User: The target is a bacterial transcriptional regulator of the XRE family.

Target sequence: MNTRLSVIVGCNIKRHRKKLCLSQEKLAERAGLHRTYIGGVERGERNITLDSLQVIAIALNIAPTKLIMETNNV

Starting nanobody, numbered sequentially: DVQLVESGGGSVQAGGSLRLSCAASGKDFDNFAYGWFRQAPGKEREGVAAGYTWTDIKYYADSVKGRFTVSLDNAENTVYLQMNSLKPEDTALYYCAAARGAILNLLAPEKYDYWGQGTQVTVSS

Modelled complex:
Amino acid sequence: MNTRLSVIVGCNIKRHRKKLCLSQEKLAERAGLHRTYIGGVERGERNITLDSLQVIAIALNIAPTKLIMETNNV
Amino acid sequence: DVQLVESGGGSVQAGGSLRLSCAASGKDFDNFAYGWFRQAPGKEREGVAAGYTWTDIKYYADSVKGRFTVSLDNAENTVYLQMNSLKPEDTALYYCAAARGAILNLLAPEKYDYWGQGTQVTVSS
Repeated sequence: MNTRLSVIVGCNIKRHRKKLCLSQEKLAERAGLHRTYIGGVERGERNITLDSLQVIAIALNIAPTKLIMETNNV
Repeated sequence: DVQLVESGGGSVQAGGSLRLSCAASGKDFDNFAYGWFRQAPGKEREGVAAGYTWTDIKYYADSVKGRFTVSLDNAENTVYLQMNSLKPEDTALYYCAAARGAILNLLAPEKYDYWGQGTQVTVSS
């Protein structure tokens, strides 16, 4: 693993959010979190909690493993 | 800002079927968790079946798995509970409930903000 896990998770959240055409505010609303929290997590600046990871995965309609795994595509 | 009205309750013999409906009225029935809950006399309200308006994933109590099916008609903003192979133990007042956004334990009644008035289901042996 060549990249910090927090950065990997943040990139994955941003990528999946953009695929759904959701703003950070809309994702936060669906996940029951603050927009500033979503922003910090996406930038890799926050240690995401497991509960937050789970509600974000629910909001994106994907398995949490999809947020943790390094992507083979950029 | 959401009102929920249940219907479809009644009396049925063990082994029978019933279909409950929950009509949701109000603005923007998007981004909601929805669920069916039940309460028998002298018991705590318990989660039965639940889902989200934006996913097809459903959650069920172990006691109803394989017998009950929850579904959502997005066009009608109506949540259904199909109850098959009913047992006397399923006798209870059934409630429809909703909450905005994701919930970590969808079958926990304390996480839901909006509640219907309930519809009675009685299963005789």

Advisor: Every structure and binding outcome here is predicted, and none is measured.

User: The first mutant is N31G+T55Y+G101Y. The binder's Asn31 (CDR1) hydrogen-bonds to target Arg30, its Thr55 (CDR2) rests against target Asn61, and its Gly101 (CDR3) grazes target Glu29 and Arg30. Does this help or hurt?

Advisor: It is predicted to hurt, so the starting design remains the reference. No reliable bound arrangement emerges to show which mutation is responsible.

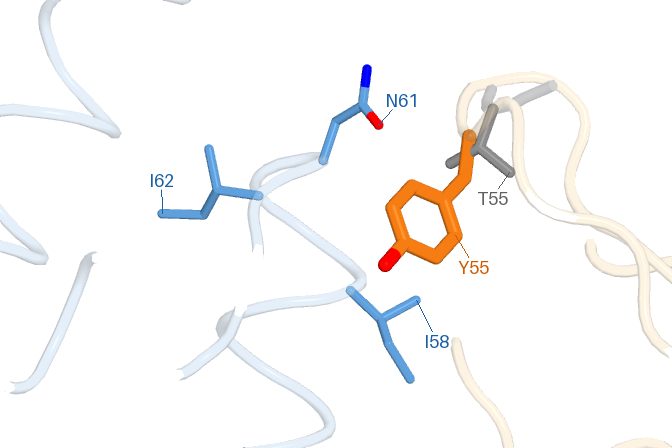
T55Y is shown with the old side chain gray, the new one orange, and target Ile58, Asn61 and Ile62 blue. Dashes in these pictures mark polar contacts in a single prediction; the text follows the consensus of the predictions, so the two can differ.

User: G101T+I103L changes that same glycine and binder Ile103, which brushes target Ile58. Is binding enhanced?

Advisor: No, predicted binding is diminished. Binder Thr101 meets target Gly32 and binder Leu103 still brushes target Ile58, but binder Trp54 loses its packing against that isoleucine. Changes in CDR3 may therefore disturb how CDR2 sits.

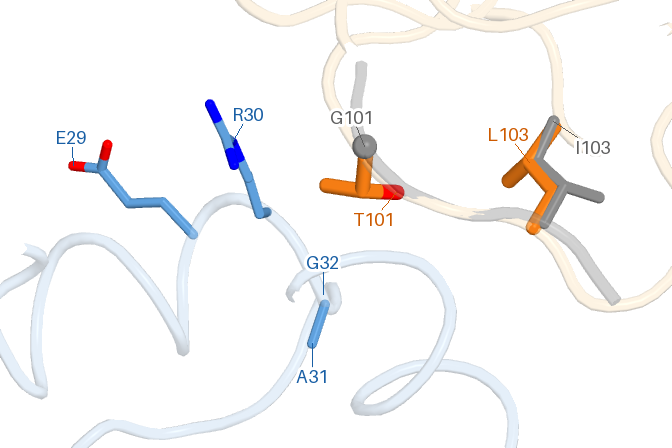
G101T+I103L is shown with target Glu29, Arg30, Ala31 and Gly32.

User: Binder Tyr52 leans on target Ile58, which binder Ile103 grazes, while binder Leu104 lies against target Asp51, Gln54 and Val55. After Y52N+I103S+L104F, how well does the nanobody bind?

Advisor: Far less well, according to the prediction, which cannot place it with confidence. Two small polar replacements may uncover the target's hydrophobic helix face, and phenylalanine may crowd it.

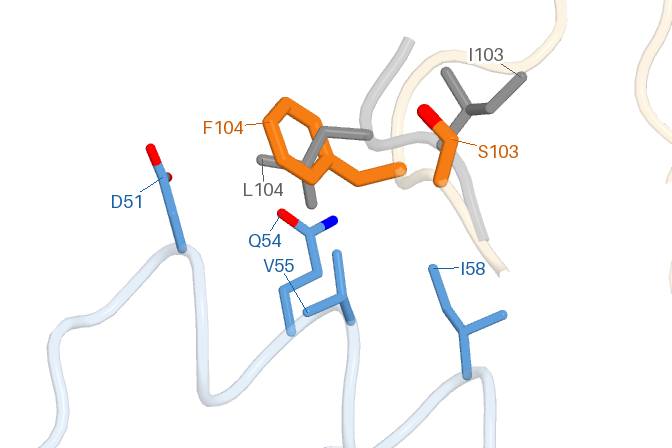
L104F+I103S is shown with target Asp51, Gln54, Val55 and Ile58.

User: Binder Ile57 in CDR2 just reaches target Asn61, while binder Lys58 and Asn105 make no steady contact. Is I57T+K58T+N105G a gain or a loss?

Advisor: A predicted gain, and this mutant becomes the reference. Binder Thr57 keeps the faint touch and the other two still make no lasting contact, so the contacts do not explain it. An effect on loop shape is possible.

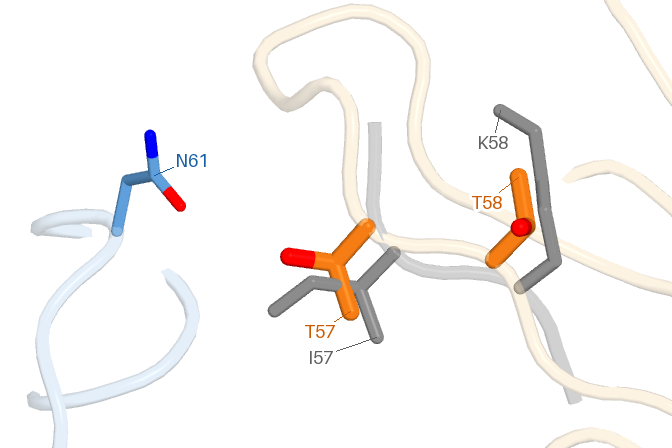
I57T+K58T is shown with target Asn61.

User: Binder Asn31 now both packs against and hydrogen-bonds to target Arg30, while binder Asp56 and Asp113 have no steady partner. Does N31S+D56G+D113G help or hurt?

Advisor: It hurts predicted binding. Binder Ser31 hydrogen-bonds to target Lys26 instead, and binder Asp28 approaches the likewise negative target Glu29. That repulsion, the lost arginine contact or loops loosened by glycine could each contribute.

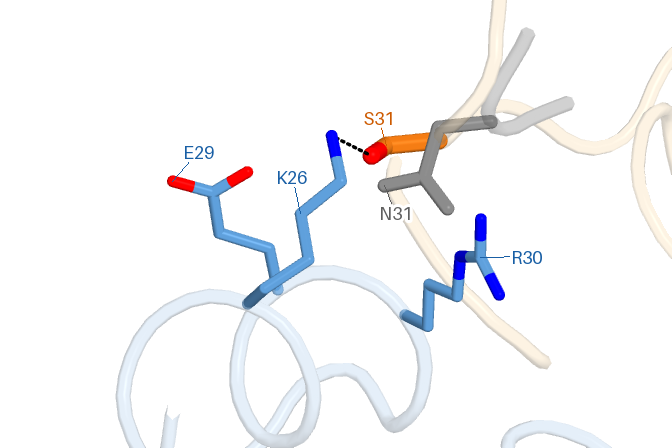
N31S is shown with target Lys26, Glu29 and Arg30.

User: Binder Trp54 covers target Arg30, Ile58 and Ala59, hydrogen-bonding to the backbone of the latter two. Does W54Y enhance binding?

Advisor: No, predicted binding is greatly diminished, and no dependable pose remains. This single mutation isolates the tryptophan's importance. Its broad indole probably combines packing with a well-placed hydrogen-bond donor in a way tyrosine cannot copy.

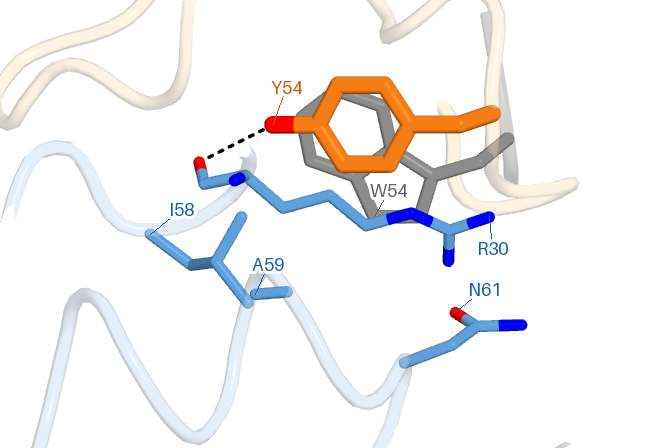
W54Y is shown with target Arg30, Ile58, Ala59 and Asn61.

User: N31S+A108R replaces binder Asn31, the partner of target Arg30, and binder Ala108, a CDR3 residue without steady contact. How well does this mutant bind?

Advisor: Better, by prediction, making it the new reference. Binder Ser31 keeps the hydrogen bond and packing with target Arg30 and also meets target Glu29, although binder Asp30 now sits near that like charge. Binder Arg108 finds no steady partner. Serine may fit more snugly, but it also appeared in a losing mutant, so neither mutation earns sole credit.

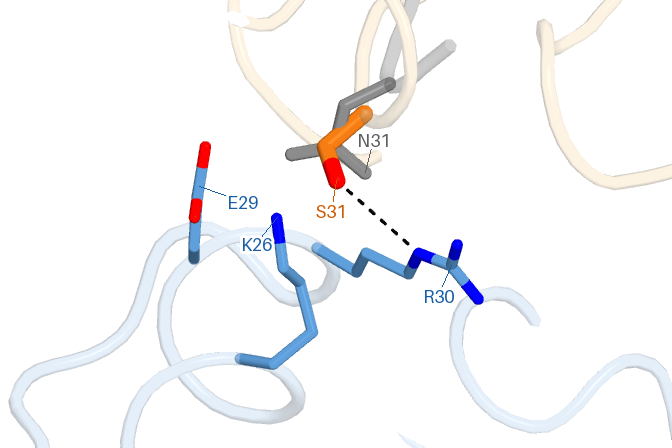
N31S is shown beside target Lys26, Glu29 and Arg30.

User: Binder Asp30 forms a salt bridge with target Lys26, close to target Glu29. D30Q+T55L+G101E replaces it, along with the threonine on target Asn61 and the glycine skimming target Glu29, Arg30 and Gly32. Gain or loss?

Advisor: A large predicted loss, with no trustworthy pose. Glutamine cannot form the salt bridge, and the new glutamate may be repelled by target Glu29.

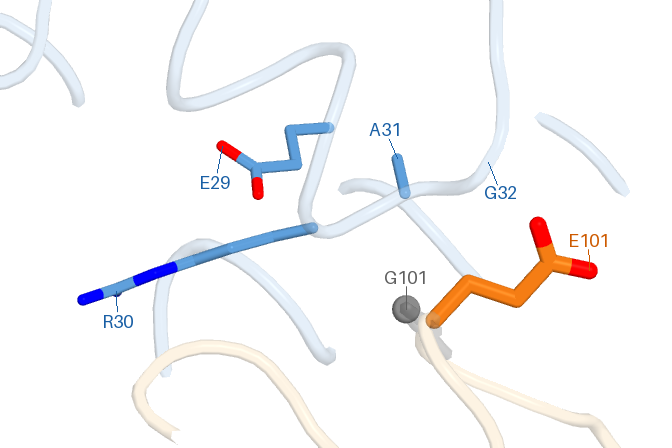
G101E is shown with target Glu29, Arg30, Ala31 and Gly32.

User: Binder Asp28 has no steady contact, binder Ser31 engages target Glu29 and Arg30, and binder Leu104 sits on target Asp51, Gln54 and Val55. Does D28Y+S31R+L104T help or hurt?

Advisor: It is predicted to hurt badly, leaving the binder's placement uncertain. Threonine may be too short to replace leucine's packing, and arginine too bulky for serine's place.

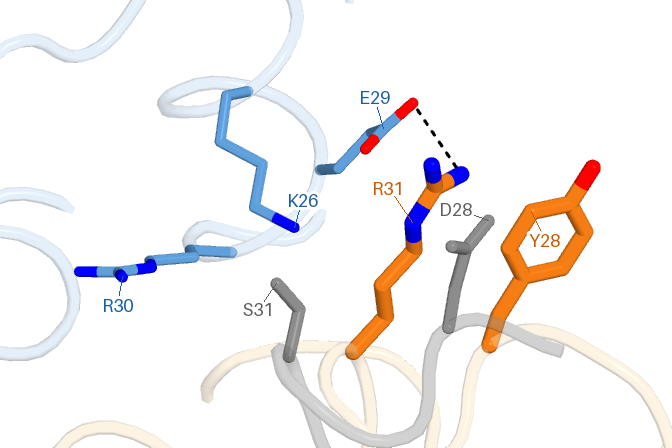
S31R+D28Y is shown with target Lys26, Glu29 and Arg30.

User: S31D+I103N+L104R alters that serine and leucine again, plus binder Ile103 at the edge of target Ile58. Is binding enhanced?

Advisor: No, it is expected to fall sharply, and no convincing complex forms. Arginine could in principle pair with target Asp51, but losing two hydrophobic side chains near target Val55 and Ile58 may cost more. The new aspartate could also repel target Glu29.

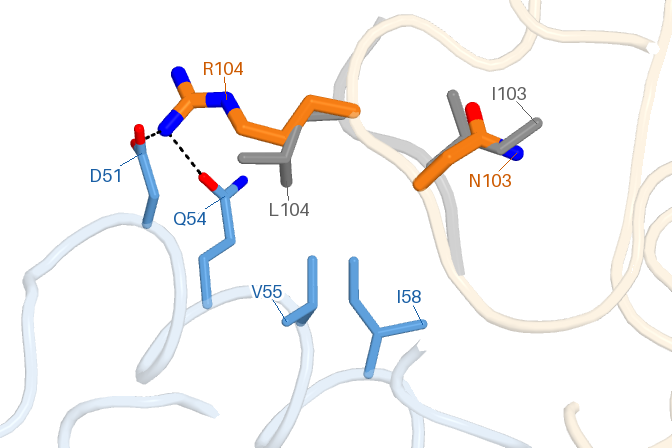
L104R+I103N is shown with target Asp51, Gln54, Val55 and Ile58.

User: Binder Ser31 and Gly101 both border target Glu29 and Arg30, the serine with a hydrogen bond to the arginine. After S31I+G101P, how well does the nanobody bind?

Advisor: Far less well, as modelled. Binder Ile31 makes no steady contact, while binder Pro101 keeps glycine's light touches. Binder Phe32 gains packing against target Arg30, but binder Ala102 loses its packing against target Val55. The missing hydrogen bond and a stiffened CDR3 are plausible causes.

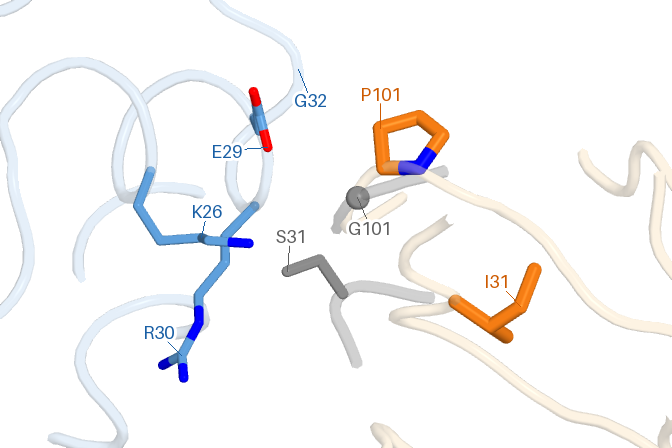
G101P+S31I is shown with target Lys26, Glu29, Arg30 and Gly32.

User: Binder Ala102 shares a backbone-to-backbone hydrogen bond with target Arg30 and nestles against target Val55 and Ile58. Binder Trp54 spans target Arg30, Ile58 and Ala59. Is W54F+A102L a gain or a loss?

Advisor: A heavy predicted loss, without a credible pose. Phenylalanine lacks the indole's hydrogen-bond donor, and leucine may overfill alanine's space, though the tryptophan change alone could suffice.

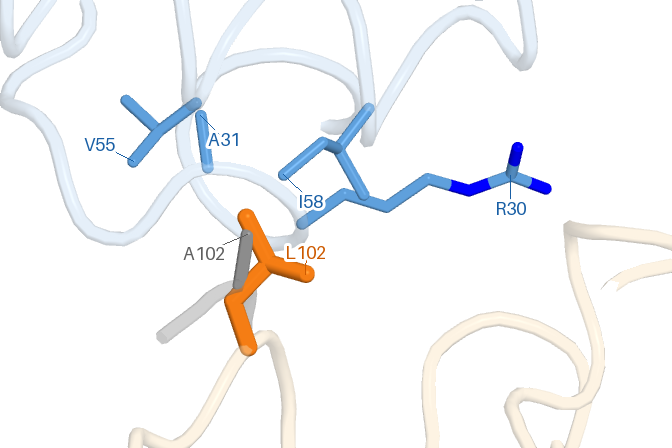
A102L is shown with target Arg30, Ala31, Val55 and Ile58.

User: Binder Ser31 contacts target Glu29 and Arg30, and binder Thr57 grazes target Asn61. Does S31T+T57K help or hurt?

Advisor: Neither, in the prediction, so the reference stays. Binder Thr31 rests against target Lys26 instead, binder Lys57 hydrogen-bonds to target Asn61, and binder Asp30 is no longer close to target Glu29. These changes may offset serine's lost contacts.

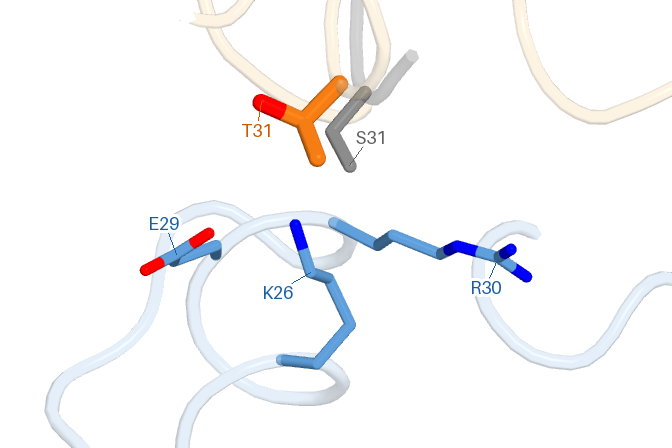
S31T is shown with target Lys26, Glu29 and Arg30.

User: S31D+W54L+G101D replaces three binder residues that adjoin target Arg30, including the tryptophan bonded to the target backbone. Is binding enhanced?

Advisor: No, computed binding is much diminished, and the pose is unresolved. Losing the indole is a likely cause, and two new acids near target Glu29 may add repulsion.

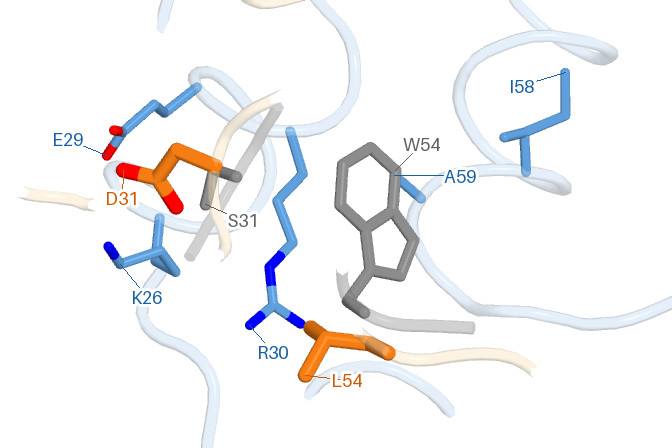
W54L+S31D is laid onto the reference's pose, with target Lys26, Glu29, Arg30, Ile58 and Ala59.

User: Binder Thr55 rests against target Asn61. After T55I, how well does the nanobody bind?

Advisor: It is predicted to bind better, and becomes the reference. Binder Ile55 keeps that contact and also reaches target Ile58. Isoleucine retains threonine's branching next to the backbone while adding nonpolar surface, which probably extends the hydrophobic patch.

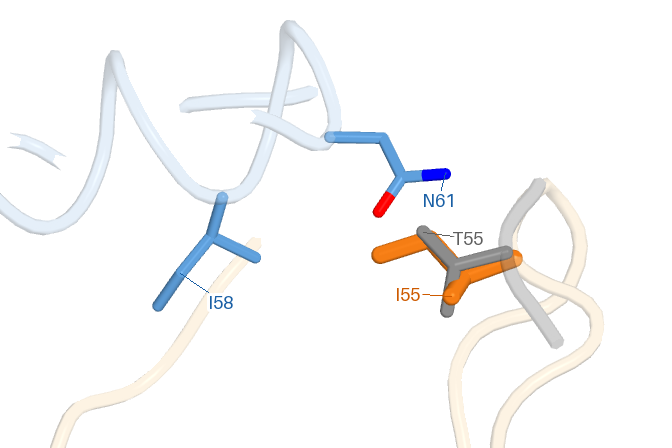
T55I is shown with target Ile58 and Asn61.

User: Binder Asp28 in CDR1 has no lasting target contact. Is D28T a gain or a loss?

Advisor: A wash in the prediction, so the reference is unchanged. Threonine finds no steady partner either, suggesting this side chain contributes little.

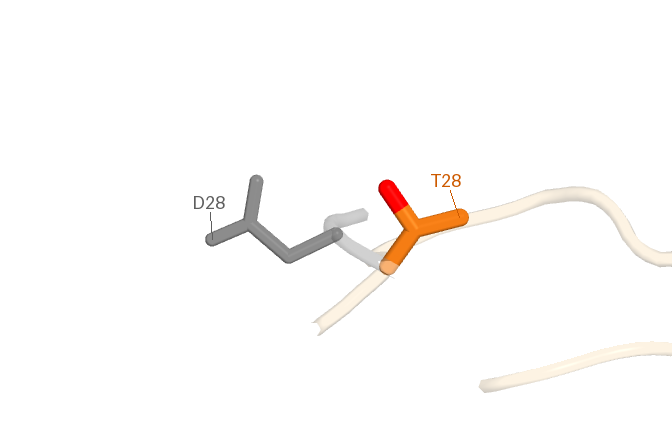
D28T is shown with no target residue near enough to draw.

User: Binder Ser31 now lies against target Glu29 and Arg30, and binder Ile55 against target Ile58 and Asn61. Does S31R+I55L help or hurt?

Advisor: It hurts predicted binding severely. Binder Arg31 packs against target Glu29 and forms a salt bridge with it, but leaves target Arg30 and approaches the positive target Lys26. Binder Leu55 retains only target Asn61. Repulsion and lost packing apparently outweigh the salt bridge.

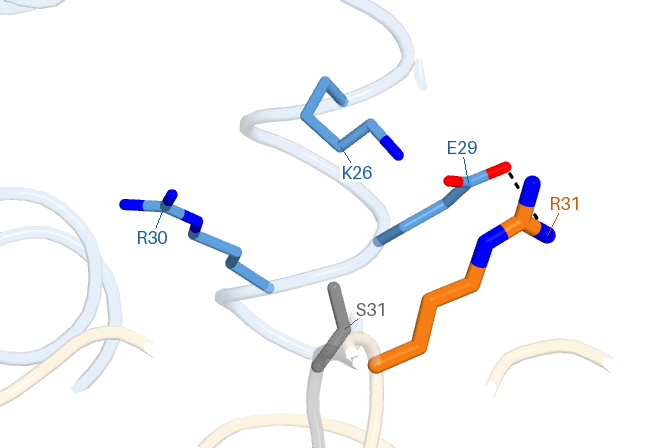
S31R is shown with target Lys26, Glu29 and Arg30.

User: Which design is best overall, and what does this target want from a binder?

Advisor: The best carries N31S+T55I+I57T+K58T+N105G+A108R. It is predicted to bind far better than the start, with a confidently modelled interface.

Final sequence: DVQLVESGGGSVQAGGSLRLSCAASGKDFDSFAYGWFRQAPGKEREGVAAGYTWIDTTYYADSVKGRFTVSLDNAENTVYLQMNSLKPEDTALYYCAAARGAILGLLRPEKYDYWGQGTQVTVSS

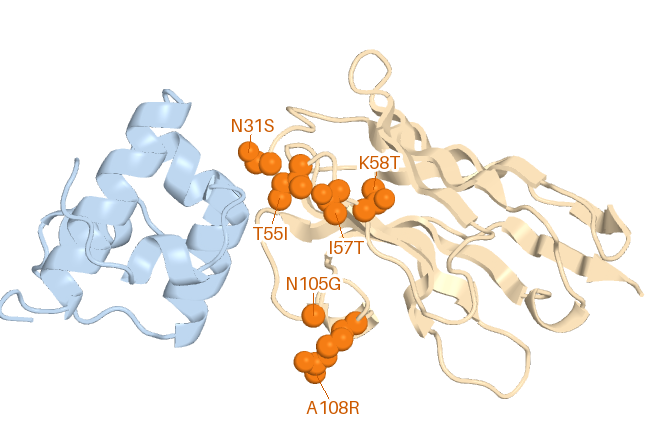
The final complex shows the target in pale blue and the binder in pale orange, with side chains that differ from the start as orange spheres.

The predictions favor a hydrophobic cluster around target Ile58, made of binder Tyr52, Trp54, Ile55 and Ala102. The clearest evidence supports tryptophan at binder position 54, which both packs and hydrogen-bonds to the target backbone, and isoleucine over threonine at 55. Small binder Ala102, backbone-bonded to target Arg30, and aliphatic binder Leu104, against target Asp51, Gln54 and Val55, also seem worth keeping, although they and binder Tyr52 change only in combined mutants.

Along the target's charged stretch of Lys26, Glu29 and Arg30, the favored design has a salt-bridging aspartate at binder position 30, a small polar residue at 31 and glycine at 101. The predictions argue against replacing the tryptophan and, less directly, against bulky or charged residues at binder position 31, any side chain at 101, and polar replacements at 103 and 104.